Side-chain replacements in a nanobody against a DUF302 protein

We begin with a nanobody of 122 residues, modelled against a DUF302 domain-containing protein from Actinomycetota. The target sequence may be just one domain of that protein.

Target sequence: MEFTIAADLPIPYDEAVTRTRAGLADAGFGVLTEIDIKATLKKKLDVDVAPKIILGACQPSFAHAALQADPRIAVIMPCNVVVSANGEAGSRIEILDPGTMEKFTGAAELGPIAADARARLTDMLDSLVTGAGA

Starting nanobody: QVQLQESGGGLVQAGGSLRLSCAVSGSISSIDFYGWYRQAPGKQREFVASINRKDFTFYRDSVKGRFTISRDNAKNTVYLQMNSLKPEDTAVYYCNAIQARVGYDGRNIHYWGQGTQVTVSS

The predicted pose of the binder on its target:
């Protein structure tokens, strides 16, 4: 099941995270939650893993429309944006496809606003590839 | 489709310099990044530097300030200037061209050169 949009970038992890945060803001997404997987697992289990962070990104107009269409959608909100260290490729960015919310709910009215959200996130990933600066 | 040929490797004393060159040919209009990777015996291949279409550059922390990636559009050539070389920089260096893919799988298409040996003696 295809539920993400993604890109690999030959960019170090810390820089990819910084650029992803800036790109989300430019695309109209606020980061409401974050989970640093490497730090959390080191703290809780004393294990070392490759760097990975989960950013909970929210575009308010889409979130509001989705909740009005089906309040159960809150179970899969906000849209997670995951940045991972990827040794040979540098970093990988994976984003929940907003179309997933339309697919799970069957709420056809979400189609246009999910497509807009997807376009904004795809453009953000494209800007990381082209190196459009902050 | 894309062919990459490295040159400029060799033996150099610690503290010395080398410049690697990578001649690029073929269908290059879709290439989003050029880069250099290296692999020492018994180690995994590791990122060294990359440069994108707009000449933004990115470096592994251990080479920042010592190495410079650049390119010459007229010659379709990518360079890695390596200064203040250390024995730890000894590796086979690979030129890399990347066609980035944004989408469901998001996996890049990579083109690799054959590699050039760099040996830094103490």

Every structure and every verdict on binding here comes from computation, and none from experiment. Residues are numbered sequentially along each chain, without an antibody numbering scheme.

Look first at how the nanobody sits. Its CDR3 runs along a target strand, making backbone hydrogen bonds to A6 and D8. The loop that follows this strand carries the target's P10, which is surrounded by the binder's F33, F47, S50 and I98. CDR2 reaches the target's E15 and R19 on one helix and T130 and G131 at the end of another, while the framework residue Y37 meets the target's E88. Each variant is made from the working design, meaning the best one so far, and is compared with it.

1. We start in CDR3 with R107Y. The binder's arginine forms a salt bridge with the target's D8 and lies against the target's R92, despite their like charges. The replacement is predicted to be very harmful, and we keep the starting design. The variant has no reliable pose, so there are no new contacts to inspect. A plausible reading is that a rigid, neutral ring cannot stand in for a flexible, charged chain beside D8.

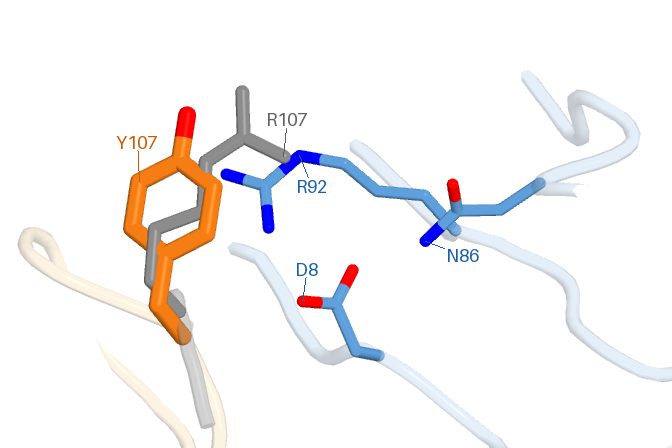
The R107Y replacement near the target's D8, N86 and R92, with the old side chain in gray, the new one in orange and target residues in blue. Dashes in these pictures mark polar contacts in a single prediction; a bond that most other predictions lack is treated as absent in the text.

2. This variant combines N52Y, I98R and Y104F. In the binder, N52 hydrogen-bonds to the backbone of the target's T130, I98 rests on the target's P10, and Y104 touches the target's E2 and hydrogen-bonds to D97. Together the replacements underperform badly in silico and are dropped. The model cannot place this nanobody with confidence. We have added bulk at a polar contact, brought a charge to a nonpolar one and removed a hydroxyl group. Any of these could be responsible.

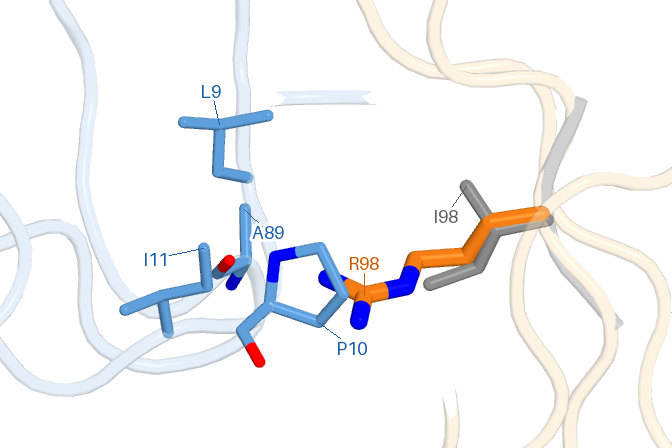
I98R among the target's L9, P10, I11 and A89, with the variant overlaid on the earlier design's pose.

3. Now take Y59A, V102A and Y104N together. The binder's Y59 only grazes the target's P12, V102 lies on the target's helix at L125 and D126, and Y104 has the contacts we just saw. The combination is predicted to be severely harmful, so the starting design stays. Again no trustworthy pose emerges. All three side chains shrink, and lost packing in CDR3 is a reasonable suspect. Y104 changes in both this variant and the previous one, but never alone, so its role remains an inference.

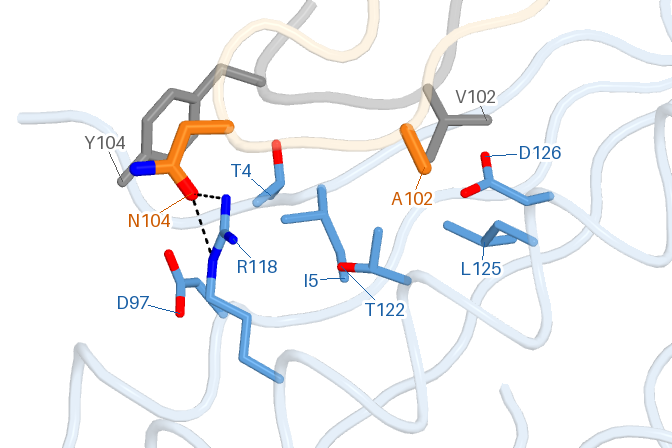
V102A and Y104N, shown with the target's T4, I5, D97, R118, T122, L125 and D126.

4. Here we have K54R, F58Y and Q99I. The binder's K54 brushes the target's T130 and A132, F58 packs against the target's I11, E15 and R19, and Q99 has no lasting contact. This variant outperforms the start in silico and becomes the working design, with all three replacements. R54 still makes only glancing contact, and I99 makes no steady one. Y58 stays against the target's I11 and E15 and adds a hydrogen bond to R19. A ring with a polar tip seems well suited to a nonpolar patch bordered by charges, although we cannot assign the gain to any single replacement.

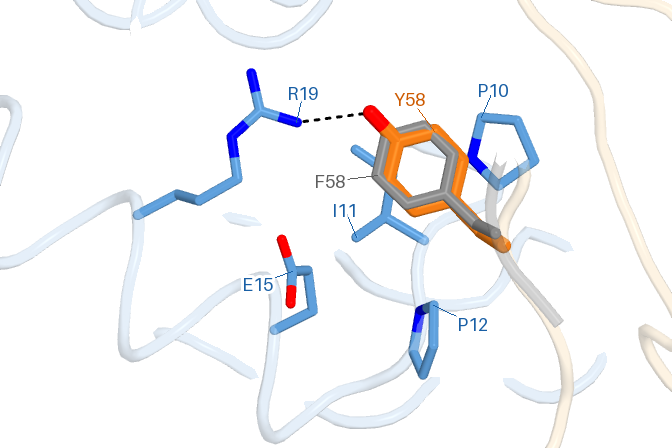
F58Y beside the target's P10, I11, P12, E15 and R19.

5. G106A adds one methyl group to CDR3. The binder's glycine uses its backbone to hydrogen-bond with the backbone of the target's D8 and with R92. The replacement is predicted to be helpful, and we carry it forward. Yet A106 keeps only the bond to R92, and the neighbouring D105 loses its own backbone bond to that arginine. These contacts do not explain the gain. Alanine restricts a backbone more than glycine does, so it may steady the loop.

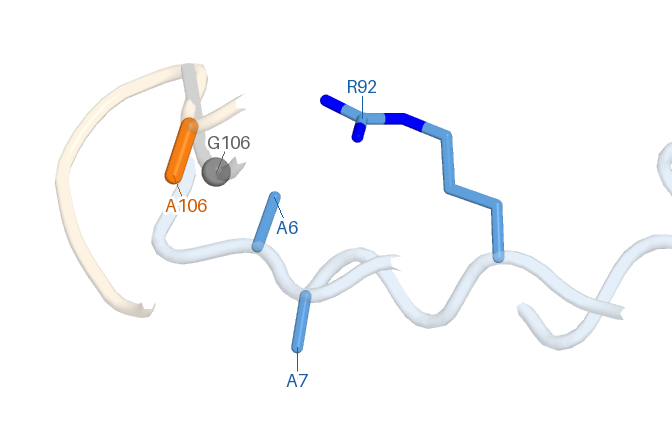
G106A next to the target's A6, A7 and R92.

6. We return to the binder's position 107 with R107I. The arginine still pairs with the target's D8 and lies along R92. In silico, the isoleucine variant underperforms the working design, and we set it aside. I107 finds no steady partner. The binder's A106 also loses its bond to R92 and N108 its packing on D8, while Y58 gains contact with the target's P12. As with tyrosine, the likely problem is that a neutral side chain gives up the pairing with D8, and here the neighbours loosen too.

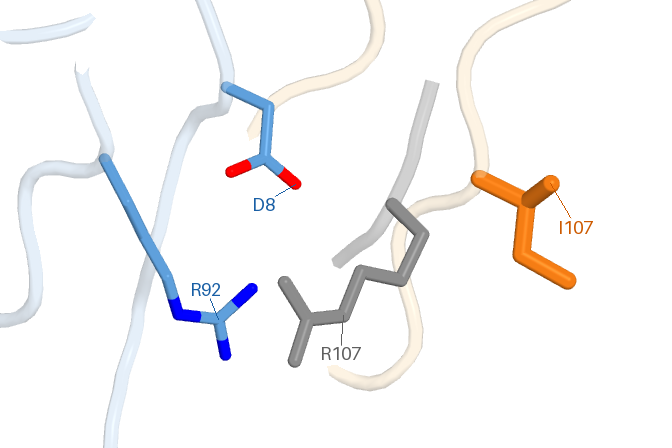
R107I with the target's D8 and R92.

7. Over in CDR2, the replacement is F56Q. The binder's phenylalanine rests on the target's G131, just past the end of a helix. Glutamine is predicted to be helpful, and it joins the working design. Q56 keeps the packing and adds a hydrogen bond to the backbone of G131. The binder's R54 now bonds to the backbone of the target's T130 and lies against G131 and A132, though D32 loses its packing on the target's V129. Glycine offers a ring little to grip but leaves its backbone exposed, which probably favors a flexible amide.

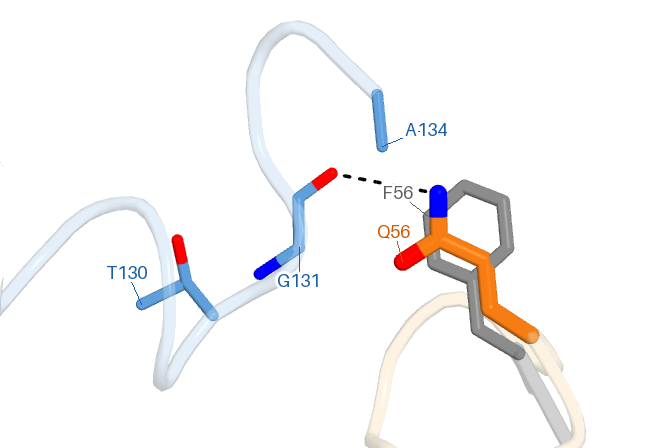
F56Q near the target's T130, G131 and A134.

8. At the same position, consider Q56Y. The binder's glutamine both touches the target's G131 and hydrogen-bonds to its backbone. Tyrosine underperforms in silico, so Q56 stays. Y56 still packs on G131, but the hydrogen bond disappears, along with the contacts R54 has just gained, and the binder's D32 returns to the target's V129. This is essentially the phenylalanine pattern again. A hydroxyl on a rigid ring apparently cannot reach the backbone as the amide does.

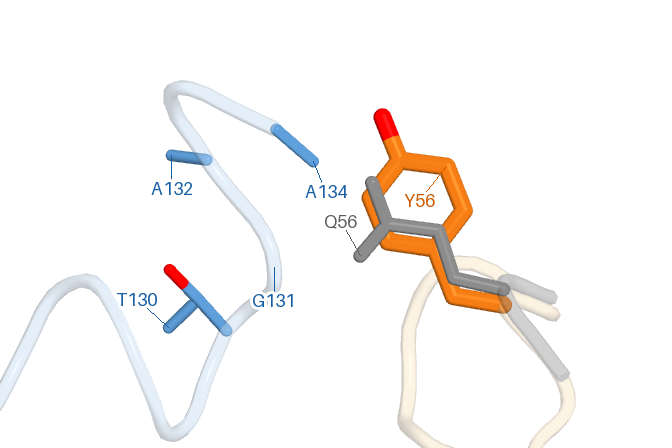
Q56Y with the target's T130, G131, A132 and A134.

9. Y59K changes a binder residue that only skims the target's P12. It is predicted to be harmless, with no real gain, and the working design keeps its tyrosine. Lysine skims P12 in the same way, and the binder's D32 regains contact with the target's V129. This position probably lies too far toward the rim for the exchange to matter.

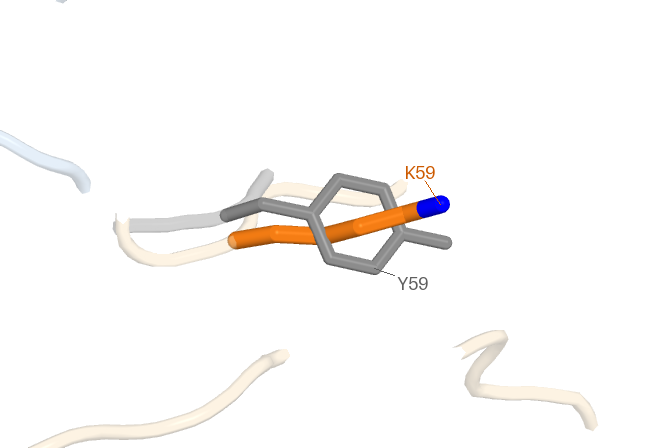
Y59K, with no target residue near enough to be drawn.

10. D105N removes a negative charge from CDR3. In the working design, the binder's D105 hydrogen-bonds to the target's T4, including a backbone-to-backbone bond, and sits near the similarly charged E2. The two designs come out about level in silico, and we retain D105. Asparagine preserves the bonds to T4 and packs against E2. You might expect a reward for removing the repulsion, but the hydrogen bonds that both residues make seem to matter more than the charge.

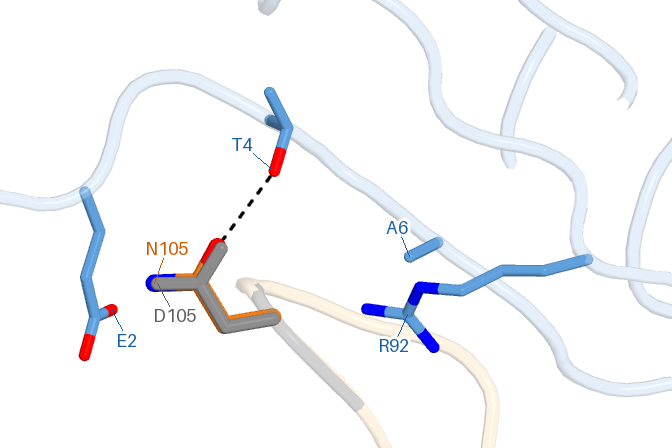
D105N alongside the target's E2, T4, A6 and R92.

11. With S50I we move to the target's P10. The binder's serine touches this proline and hydrogen-bonds to its backbone. Isoleucine is predicted to be very harmful and is not kept. It still touches P10 but cannot make the hydrogen bond. The binder's F47 leaves the target's P10 and P12 for A89, and Y37 loses its packing on the target's E88. New contacts, including a salt bridge from the binder's R60 to E88, do not compensate. The extra bulk probably disturbs a close fit.

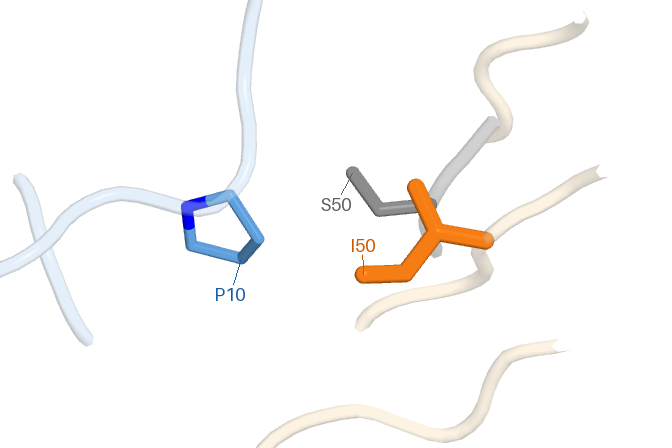
S50I beside the target's P10.

12. S50T adds just a methyl group to that serine, with its packing and hydrogen bond at the target's P10. The prediction is that this is harmless, though no better, so serine remains. Threonine keeps both interactions, and the only loss is the packing of the binder's F47 on P10. The site seems to accept a little more volume when the hydroxyl is preserved.

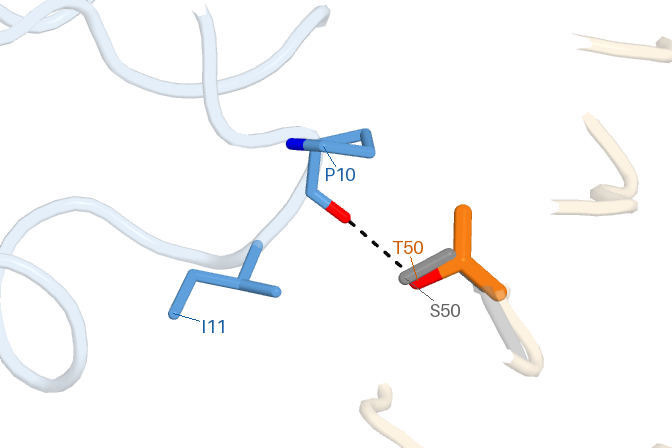
S50T with the target's P10 and I11.

13. Next comes Y58R. The binder's tyrosine lies against the target's I11, E15 and R19 and hydrogen-bonds to R19. This variant underperforms in silico, and we stay with Y58. Arginine keeps I11, forms a salt bridge with E15 and reaches the target's G133 and A134, but it also brings a positive charge close to R19. The binder's F47 loses the target's P10 and P12, and Y37 its packing on E88. Those costs appear to outweigh the new salt bridge.

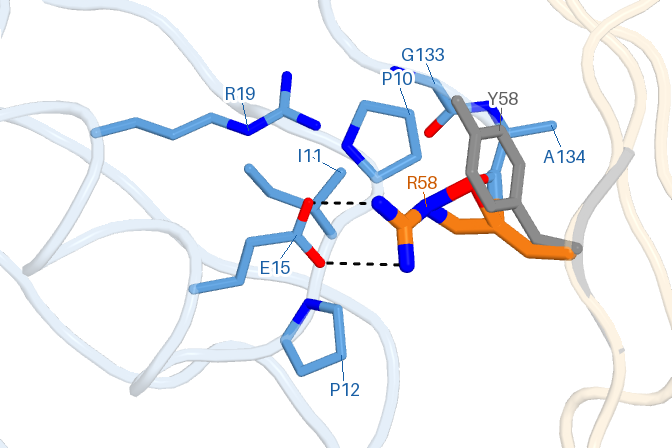
Y58R among the target's P10, I11, P12, E15, R19, G133 and A134, with the old binder overlaid on the new pose.

14. S50Y puts a ring in place of the binder's serine, which touches the target's P10 and bonds to its backbone. The result falls far below the working design in silico and is discarded. Y50 touches P10 without the hydrogen bond. As with isoleucine, the binder's F47 moves to the target's A89, Y37 loses its packing on E88, and R60 pairs with E88. A hydroxyl evidently does little here when it sits at the end of so large a side chain.

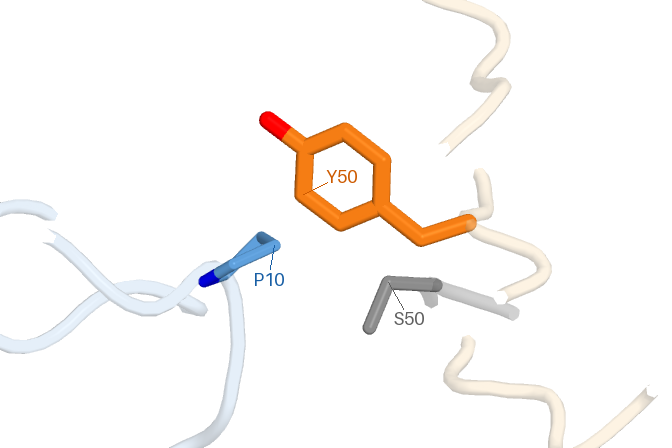
S50Y next to the target's P10.

15. S50R offers a long, flexible chain for the same packing and backbone bond at the target's P10. It is predicted to be harmful, and serine stays. R50 does touch P10, and it hydrogen-bonds to the backbones of both P10 and the target's A89. However, the binder's F33, Y37 and F47 lose their packing on the target's V129, E88 and P10, respectively. Keeping the hydrogen bond may explain why the penalty is milder than for isoleucine or tyrosine, but size still seems to count.

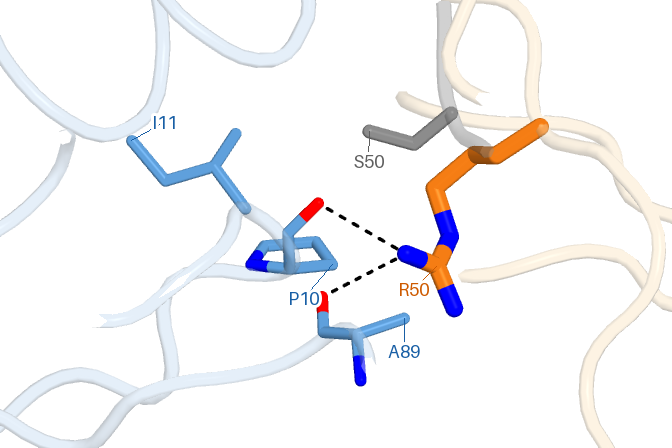
S50R with the target's P10, I11 and A89.

16. This variant brings together N52S, Y58M and R107M. The binder's N52 now only brushes the target's V129, T130 and G131, Y58 packs on the target's I11 and E15 and bonds to R19, and R107 lies against the target's R92. The combination underperforms in silico and is not adopted. The pose shifts, with S52 bonding to the backbone of the target's G133, M58 lying on I11, P12 and A89, and M107 hardly reaching D8 or R92. The binder's F33, Y37 and F47 lose the same packing as in the previous variant. The replacements may trade established contacts for ones on the target's tail, but we cannot separate their effects.

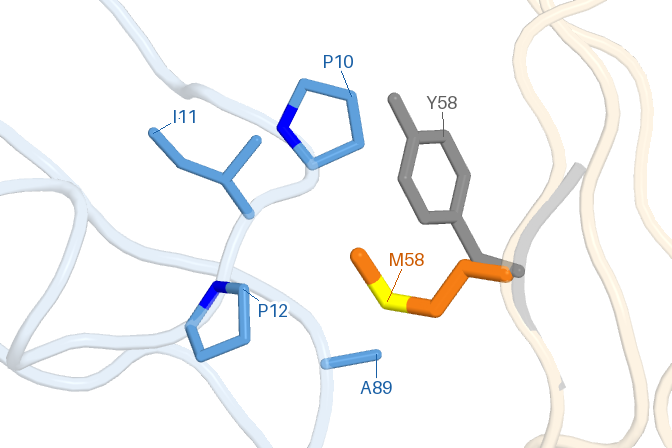
Y58M near the target's P10, I11, P12 and A89, with the old binder overlaid on the new pose.

The best design overall is the one from variant 7, carrying K54R, F56Q, F58Y, Q99I and G106A. It far outperforms the starting nanobody in silico, and its interface is modelled with confidence.

Final nanobody: QVQLQESGGGLVQAGGSLRLSCAVSGSISSIDFYGWYRQAPGKQREFVASINRRDQTYYRDSVKGRFTISRDNAKNTVYLQMNSLKPEDTAVYYCNAIIARVGYDARNIHYWGQGTQVTVSS

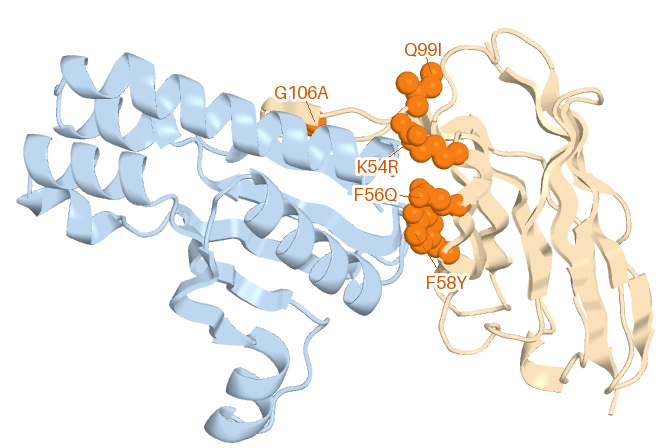
The whole final complex, with the target in pale blue, the binder in pale orange and the side chains that differ from the start as orange spheres.

So what does this target want from a binder? The predictions favor a CDR3 that hydrogen-bonds along the target's T4, A6 and D8, with alanine preferred to glycine at binder position 106 and arginine retained at 107. The binder's V102 on the target's L125 and Y104 reaching D97 and R118 look worth keeping, although they change only in combinations. Around the target's P10, the predictions favor a small hydroxyl side chain at binder position 50, serine or threonine, surrounded by the nonpolar F33, F47 and I98, with Y37 against the target's E88.

In CDR2, they favor glutamine at 56, bonding to the exposed backbone of the target's G131 with R54 alongside, and tyrosine at 58, spanning the target's I11, E15 and R19. Binder position 59 tolerates lysine and 105 tolerates asparagine. The choices to avoid, by these predictions, are bulk at 50, an aromatic ring at 56, arginine at 58, and tyrosine or isoleucine at 107. New contacts at the edge do not appear to repay disturbing the fit around the target's P10 and E88.